This site asks a binder to cover nonpolar helical surface while also satisfying nearby charged side chains and the exposed backbone of a basic loop. The target is an archaeal MobA-like NTP transferase domain-containing protein, and the binder is a nanobody. All structures here are modeled, so every effect on binding is a prediction rather than a measurement.

Target sequence: MNYFSLIDRTRQEPPPHERNIMHQLYAIVLAAGNSQRLGQPKAMVPIIMDGQEIPLIKWMVERLEASGITPIVVTNQDLLVPVTFAIPERSVLLNPAPEKGRTGTIQCGLATIISKAKGKRQLNVLIVPVDRPGFSNSTLEVLRHTDSTACPTKDGRGGHPVLITSSDVERIMLAEPETPLRDLISPMRINVADKYLHLNIDTPEDLENLQQIAEELR

Starting nanobody: QVQLVESGGGLVQAGGSLRLSCGASGTIFDLLAAGWYRQASGKQRELVASILMNGYGSYADSVKGRFTISRDNAKNTVYLQMNSLKPEDTAVYYCKAVILRNGRPYSYWGQGTQVTVSS

This is the structural model for those sequences.
């Protein structure tokens, strides 16, 4: 008696992109804006962890690291020193001309990532605005396993982080820094259930929601 | 000052091949990215091929399978091999390079080289 007389050989189960799980994933954390909220730059807004205040940028960086993602923080001249001291021994880069737009800030981070890249393969990079912290860990995992430029979507709106793949990495790197990112990429939209996907830190209620996210991720 | 010099353009019959070169004058640099753009008369400039420092290249759909971008790190040179040329490939071809210098990216344009594909 032989249960194995027929084998379906058309089912090779791991898709090719699962091999990219072993590659390092970088995130460019955008912290070059000067917007003030609650009396402080958004990157320095405090969050409570274990009874102590830490700045939002530190919480974001540590969260990405806990998910196996290497952060590259890009900031402006006024924030370079305070951000560097908030996240010691991590990559903090200066965009000297943040007024040119988000593309220029992304280009600063991409230059470092491209210079470190090894092997002739596609690069995948997350774009993470510091003031958009509301994504879930499951959303990070979905993006990690995606092989084209993509963003999470909820309630008909695209959100963050945005995954950028190599053809769009090249397009962004070659663009003028003033070119809006929306003119350079067209992310595939991935529906997610993240309650706070669209959170932007503006009000005391936004801080309460951020604090709840931080507590849920403990 | 870095200057980019394109070469290899010219007149060719449909179905033929050309190889464009884009060389940087002066010292060898860390080339983060390079791209070949083209601009046909009366049209907007478009990116047709690009390459990262690690050698990974990407192509516009209109040239995929016919054009190959490559680089020679030792010579600080970027190439565009253009095969199976069509009359619609007629354009001025521009090289753009992004160079890492003192931890910052700087971009430079070449002057352009004419490619004319006769039917």

Numbering is sequential along each chain and follows no antibody scheme. Initially, binder L32 rests on target A111, I114 and S115, while binder A33, L47 and V98 cover the patch formed by target M173 and L174. Binder S50 and S58 hydrogen-bond to target E170, and binder K96 forms a salt bridge with target E176. This design is the first lead, and each candidate is built from and compared with the current lead.

The first candidate combines N54Q and S58T in CDR2. Binder N54 hydrogen-bonds to the backbone of target G119 and R121, and binder S58 holds target E170 through both side chain and backbone. The pair is predicted to impair binding severely. Q54 only grazes the loop, and T58 keeps the side-chain bond but loses the backbone one. The longer amide may overshoot its partners, although either substitution could be responsible.

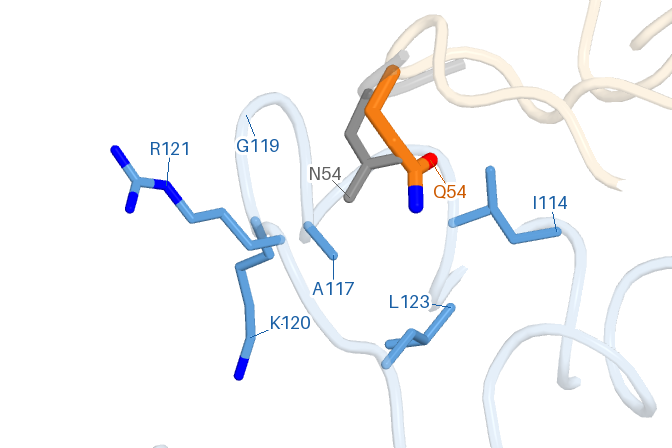
N54Q, with the old side chain in gray, the new one in orange and target residues, including G119, K120 and R121, in blue. The close-ups each come from a single predicted structure, whose polar contacts are dashed; the text counts only contacts that most of the models share.

Y56K and S58N replace a CDR2 ring lying against target R121, Q122 and S166, along with the serine bonded to target E170. This candidate comes out far behind in the prediction. It has no reliable bound pose, so its contacts are unknown. A lysine beside target R121 could plausibly exchange ring packing for charge repulsion.

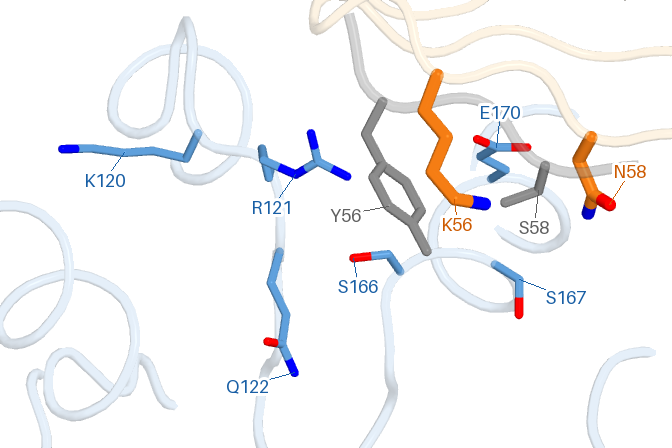
Y56K and S58N, with target R121, Q122, S166 and E170.

L32F, N54A, Y56F and V98D span all three CDRs. Binder L32 touches the helix around target I114, N54 and Y56 meet the basic loop, and V98 covers target M173 and L174. The combination is computed to be highly unfavorable, and no dependable pose emerges. Placing aspartate against nonpolar side chains is one possible cost, but the four effects cannot be separated.

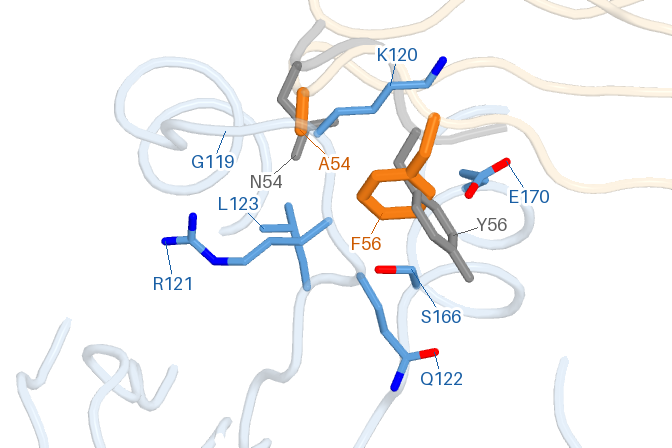
Y56F and N54A, overlaid on the earlier design's pose, with target G119, R121, Q122 and S166.

Another candidate carries A33F, G35A, N54G and L100R. Binder A33 contacts target M173 and L174, and binder N54 bonds to the loop backbone. Binder G35 lightly touches target L174, as binder L100 does target A111 and S115. The set is predicted to destabilize the complex greatly, leaving its geometry uncertain. Crowding in CDR1 and removal of the amide are both reasonable suspects.

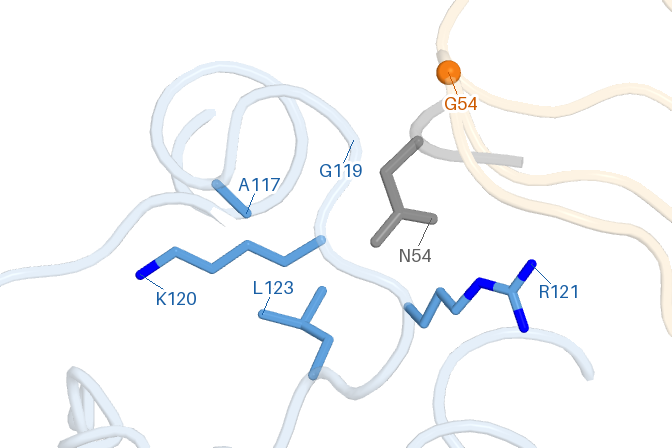
N54G, with target A117, G119, K120 and R121.

S107A removes a hydroxyl from a CDR3 residue that has no persistent contact with the target. The candidate is predicted to bind better and becomes the current lead. Alanine makes no lasting contact either, and binder N54 loses its packing against target A117. The contacts do not explain the gain.

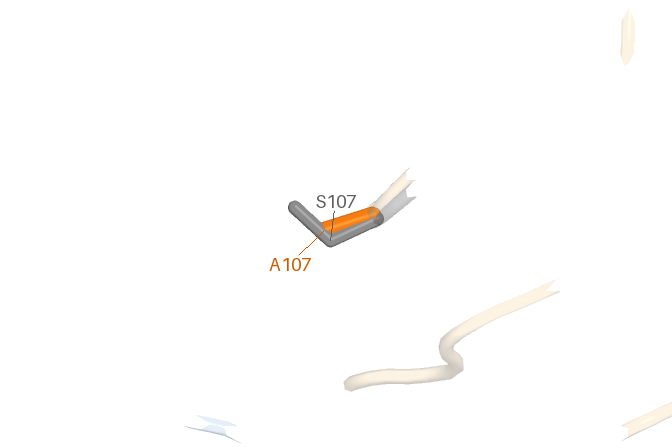
S107A, with no target residue near enough to be drawn.

D30E lengthens an acidic CDR1 side chain that does not consistently reach the target. The computed effect is essentially neutral, so the lead is unchanged. E30 just brushes target S115, which is probably too little contact to matter.

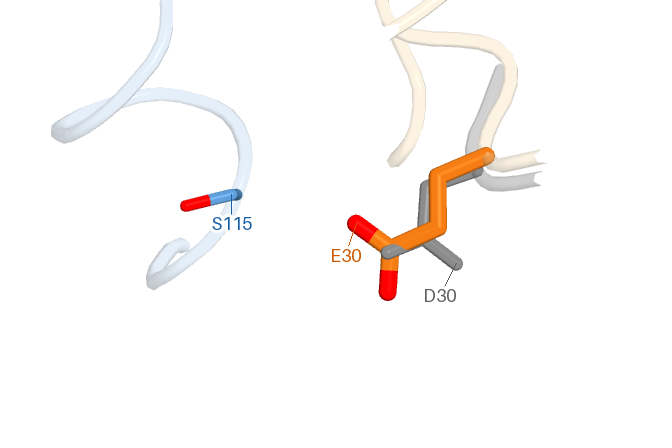
D30E, with target S115.

D30E next appears together with A33V, M53L and Y56F. In the current lead, binder D30 has no regular partner, A33 sits on target M173 and L174, M53 skims target I114 and S115, and Y56 lies against target R121, Q122 and S166. This candidate comes out ahead in the prediction, and all four substitutions are carried forward.

E30 now hydrogen-bonds to target S115, V33 extends its packing to target E170, and L53 settles on target I114. F56 keeps the tyrosine's partners, suggesting that the hydroxyl is dispensable. A closer fit may outweigh losses such as the backbone bond from binder S58 to target E170, but no single substitution can be credited.

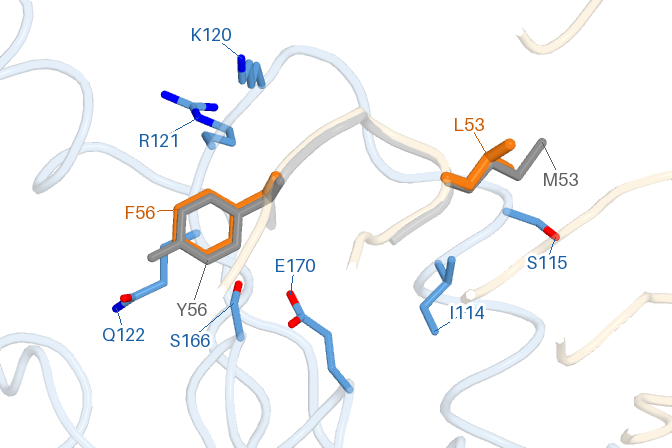
Y56F and M53L, with target I114, S115, R121, Q122 and S166.

G35F puts a large ring at a CDR1 position where glycine only just reaches target L174. It is predicted to impair binding severely, and the nanobody cannot be placed with confidence. There is probably little room for a side chain here, which would also fit the earlier candidate containing G35A.

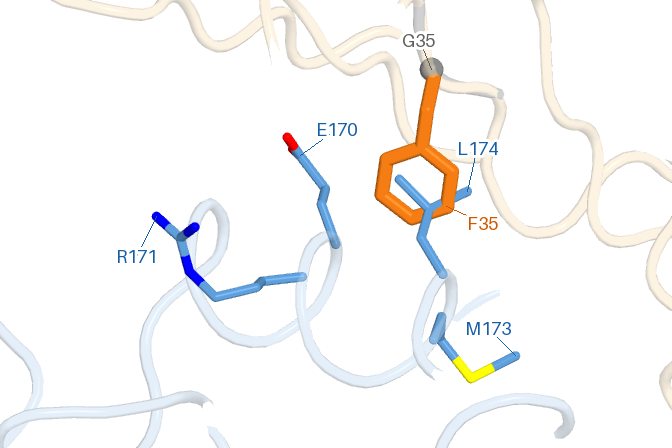
G35F, overlaid on the earlier design's pose, with target E170, R171, M173 and L174.

S50T and I51V alter CDR2 beside target E170, which the serine hydrogen-bonds to and the isoleucine scarcely contacts. The pair is computed to be strongly unfavorable. T50 keeps the bond and reaches target L174, and the V51 backbone also bonds to target E170. However, binder L47 loses target L174, and binder N54 loses its bond to target G119. The added methyl may displace neighboring packing, though its effect is not isolated.

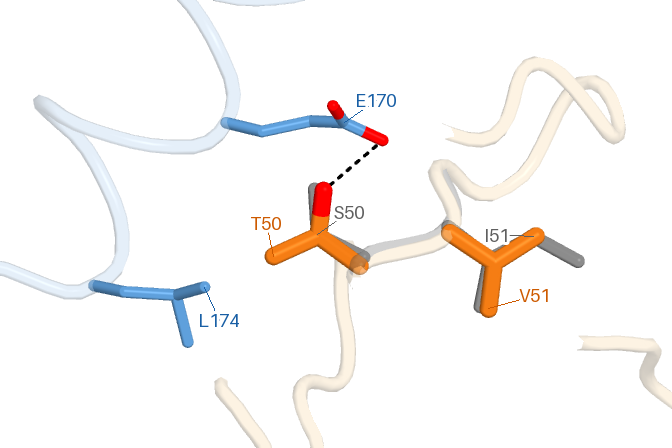
S50T and I51V, with target E170 and L174.

F56I exchanges the ring against target R121, Q122 and S166 for a branched aliphatic group. The candidate is predicted to bind worse. I56 makes only glancing contact with target R9, R121 and E170. Since tyrosine and phenylalanine both pack here, this surface seems to suit a broad, flat side chain.

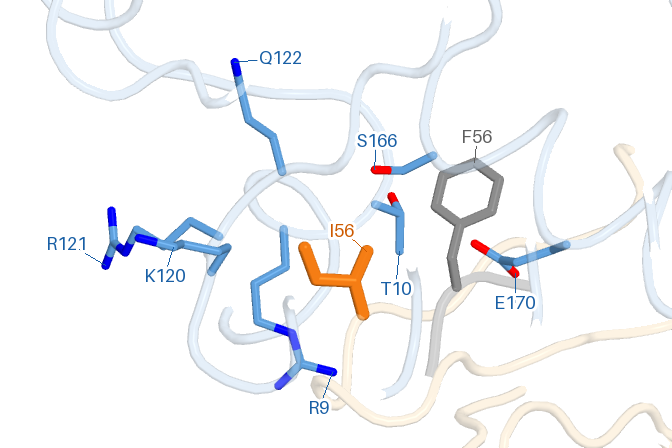
F56I, with target R9, R121, Q122, S166 and E170.

L52K, L53Q, S58G and R104S are introduced together. Binder L52 contacts target I114, L123 and E170, L53 rests on target I114, S58 bonds to target E170, and binder R104 lies against target P96. In the prediction, this candidate comes out far behind. The pose shifts, and K52 forms a salt bridge with target E170 while binder positions 50 and 58 lose their bonds to it. Q53 and S104 retain only faint contacts. The new charge pair apparently cannot repay the lost packing and hydrogen bonds.

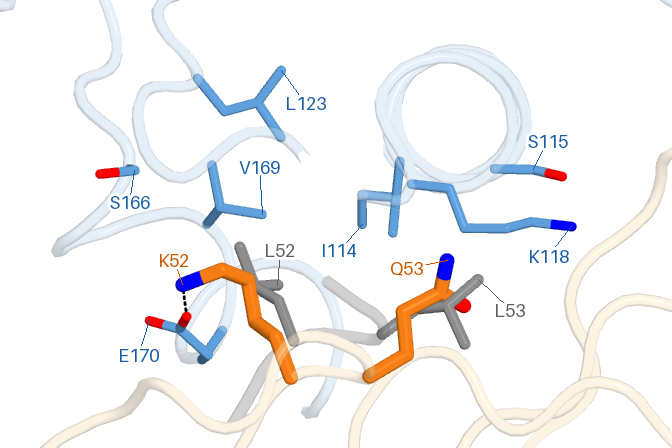
L52K and L53Q, with target I114, K118, L123 and E170.

N54F, made alone, replaces the amide that bonds to the backbone of target G119 and R121. It is predicted to destabilize the complex greatly. F54 leans on target K118, but its ring cannot supply those hydrogen bonds, and binder V33, L52 and F56 each lose some packing. The loop seems to need a compact polar partner, consistent with the candidates carrying glutamine, alanine or glycine here.

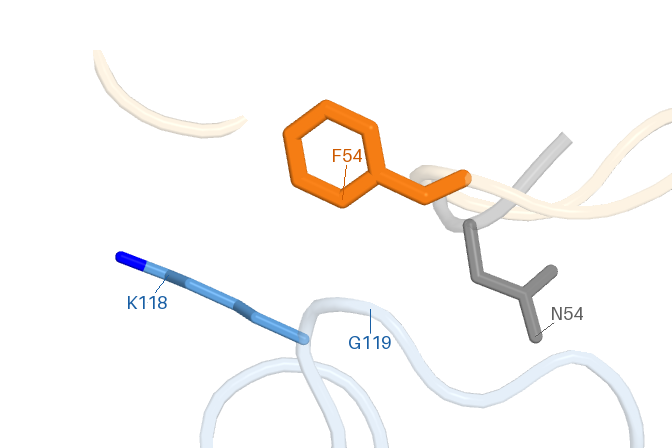
N54F, with the old binder overlaid on the new pose beside target K118 and G119.

L32E and L53R put charges in place of two leucines, the first touching target A111 and I114 and the second target I114. Predicted binding is much worse. E32 hardly engages the helix, R53 lies along target I114 and S115, and binder E30 loses its bond to target S115. This largely nonpolar face probably offers little compensation for stripping water from charged groups.

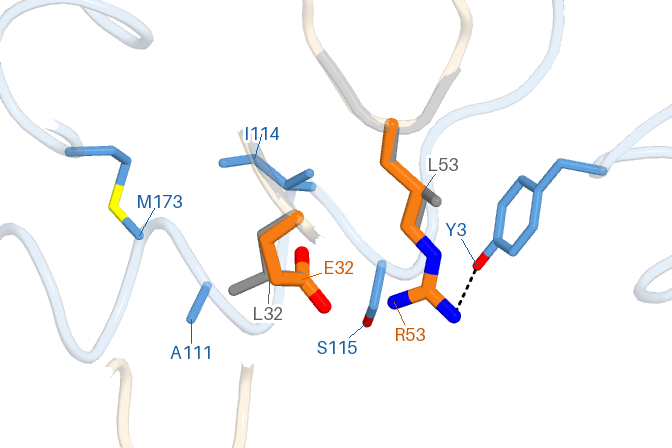
L32E and L53R, with target A111, I114 and S115.

L32F and L100P change the leucine on target A111 and I114 and a CDR3 leucine that grazes target S115. Together they are computed to be very unfavorable. F32 packs only against target A111, P100 has no sustained contact, and the bond from binder E30 to target S115 disappears. The ring may fit poorly, or proline may distort CDR3.

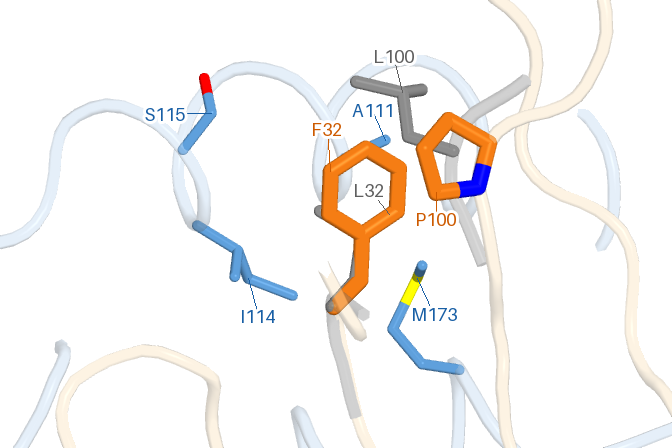
L32F and L100P, with target A111, I114, S115 and M173.

N54H and S58Q replace the asparagine bonded to target G119 and R121 and the serine bonded to target E170. They are predicted to impair binding by a wide margin. H54 contacts target K118 and Q58 contacts target S167 and E170, but neither makes a hydrogen bond. Binder F56 also loses target Q122 and S166. Polarity alone appears insufficient, perhaps because these bonds require a particular reach.

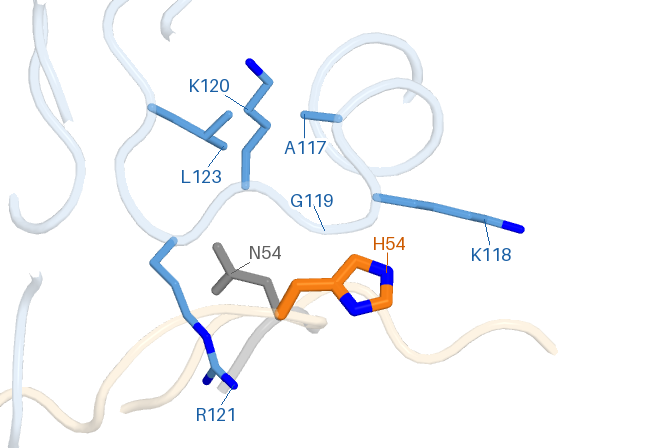
N54H, with target K118, G119, K120 and R121.

G57A and L100F enlarge two residues in marginal contact, the glycine with target E170 and the leucine with target S115. The pair is predicted to improve binding and is carried forward. A57 remains peripheral, whereas F100 packs against target A111 and S115. The backbone of binder I51 bonds to target E170, and binder E30 and L53 engage target K118. Binder L52 leaves target I114 and L123, and binder N54 now bonds to the backbone of target K120. The ring may improve helix coverage and alanine may steady CDR2, but their contributions are unresolved.

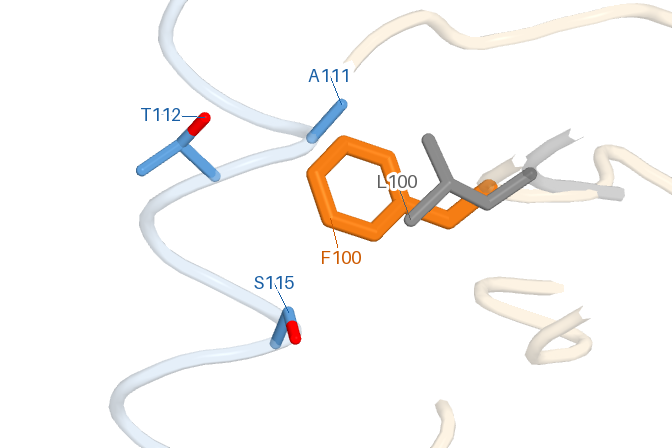
L100F, with target A111, T112 and S115.

This candidate is the best overall and is predicted to bind far better than the starting nanobody. It carries D30E, A33V, M53L, Y56F, G57A, L100F and S107A.

Final nanobody: QVQLVESGGGLVQAGGSLRLSCGASGTIFELLVAGWYRQASGKQRELVASILLNGFASYADSVKGRFTISRDNAKNTVYLQMNSLKPEDTAVYYCKAVIFRNGRPYAYWGQGTQVTVSS

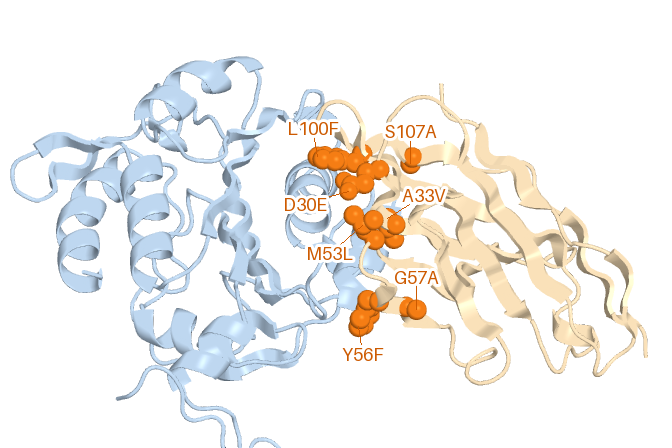
The whole final complex, with the target in pale blue, the binder in pale orange and side chains that differ from the start as orange spheres.

The predictions favor nonpolar coverage of both helical patches. Binder L32, L53 and F100 cover the face around target A111 and I114, while binder V33, L47 and V98 cover the region of target M173 and L174. Between the patches, the favored designs keep leucine at binder position 52 and an aromatic ring at 56. They also keep compact hydrogen-bonding groups: serines at 50 and 58 for target E170, and asparagine at 54 for the loop backbone. Binder E30 and K96 pair with target K118 and E176, respectively, although the E30 bridge also occurs in candidates predicted to bind worse, and K96 is never varied.

Single substitutions argue most directly against a bulky ring at binder position 35 or 54 and against losing the ring at 56. With less certainty, combined substitutions argue against charges at 32, 52, 53 or 98, larger side chains at 50 or 58, and proline at 100.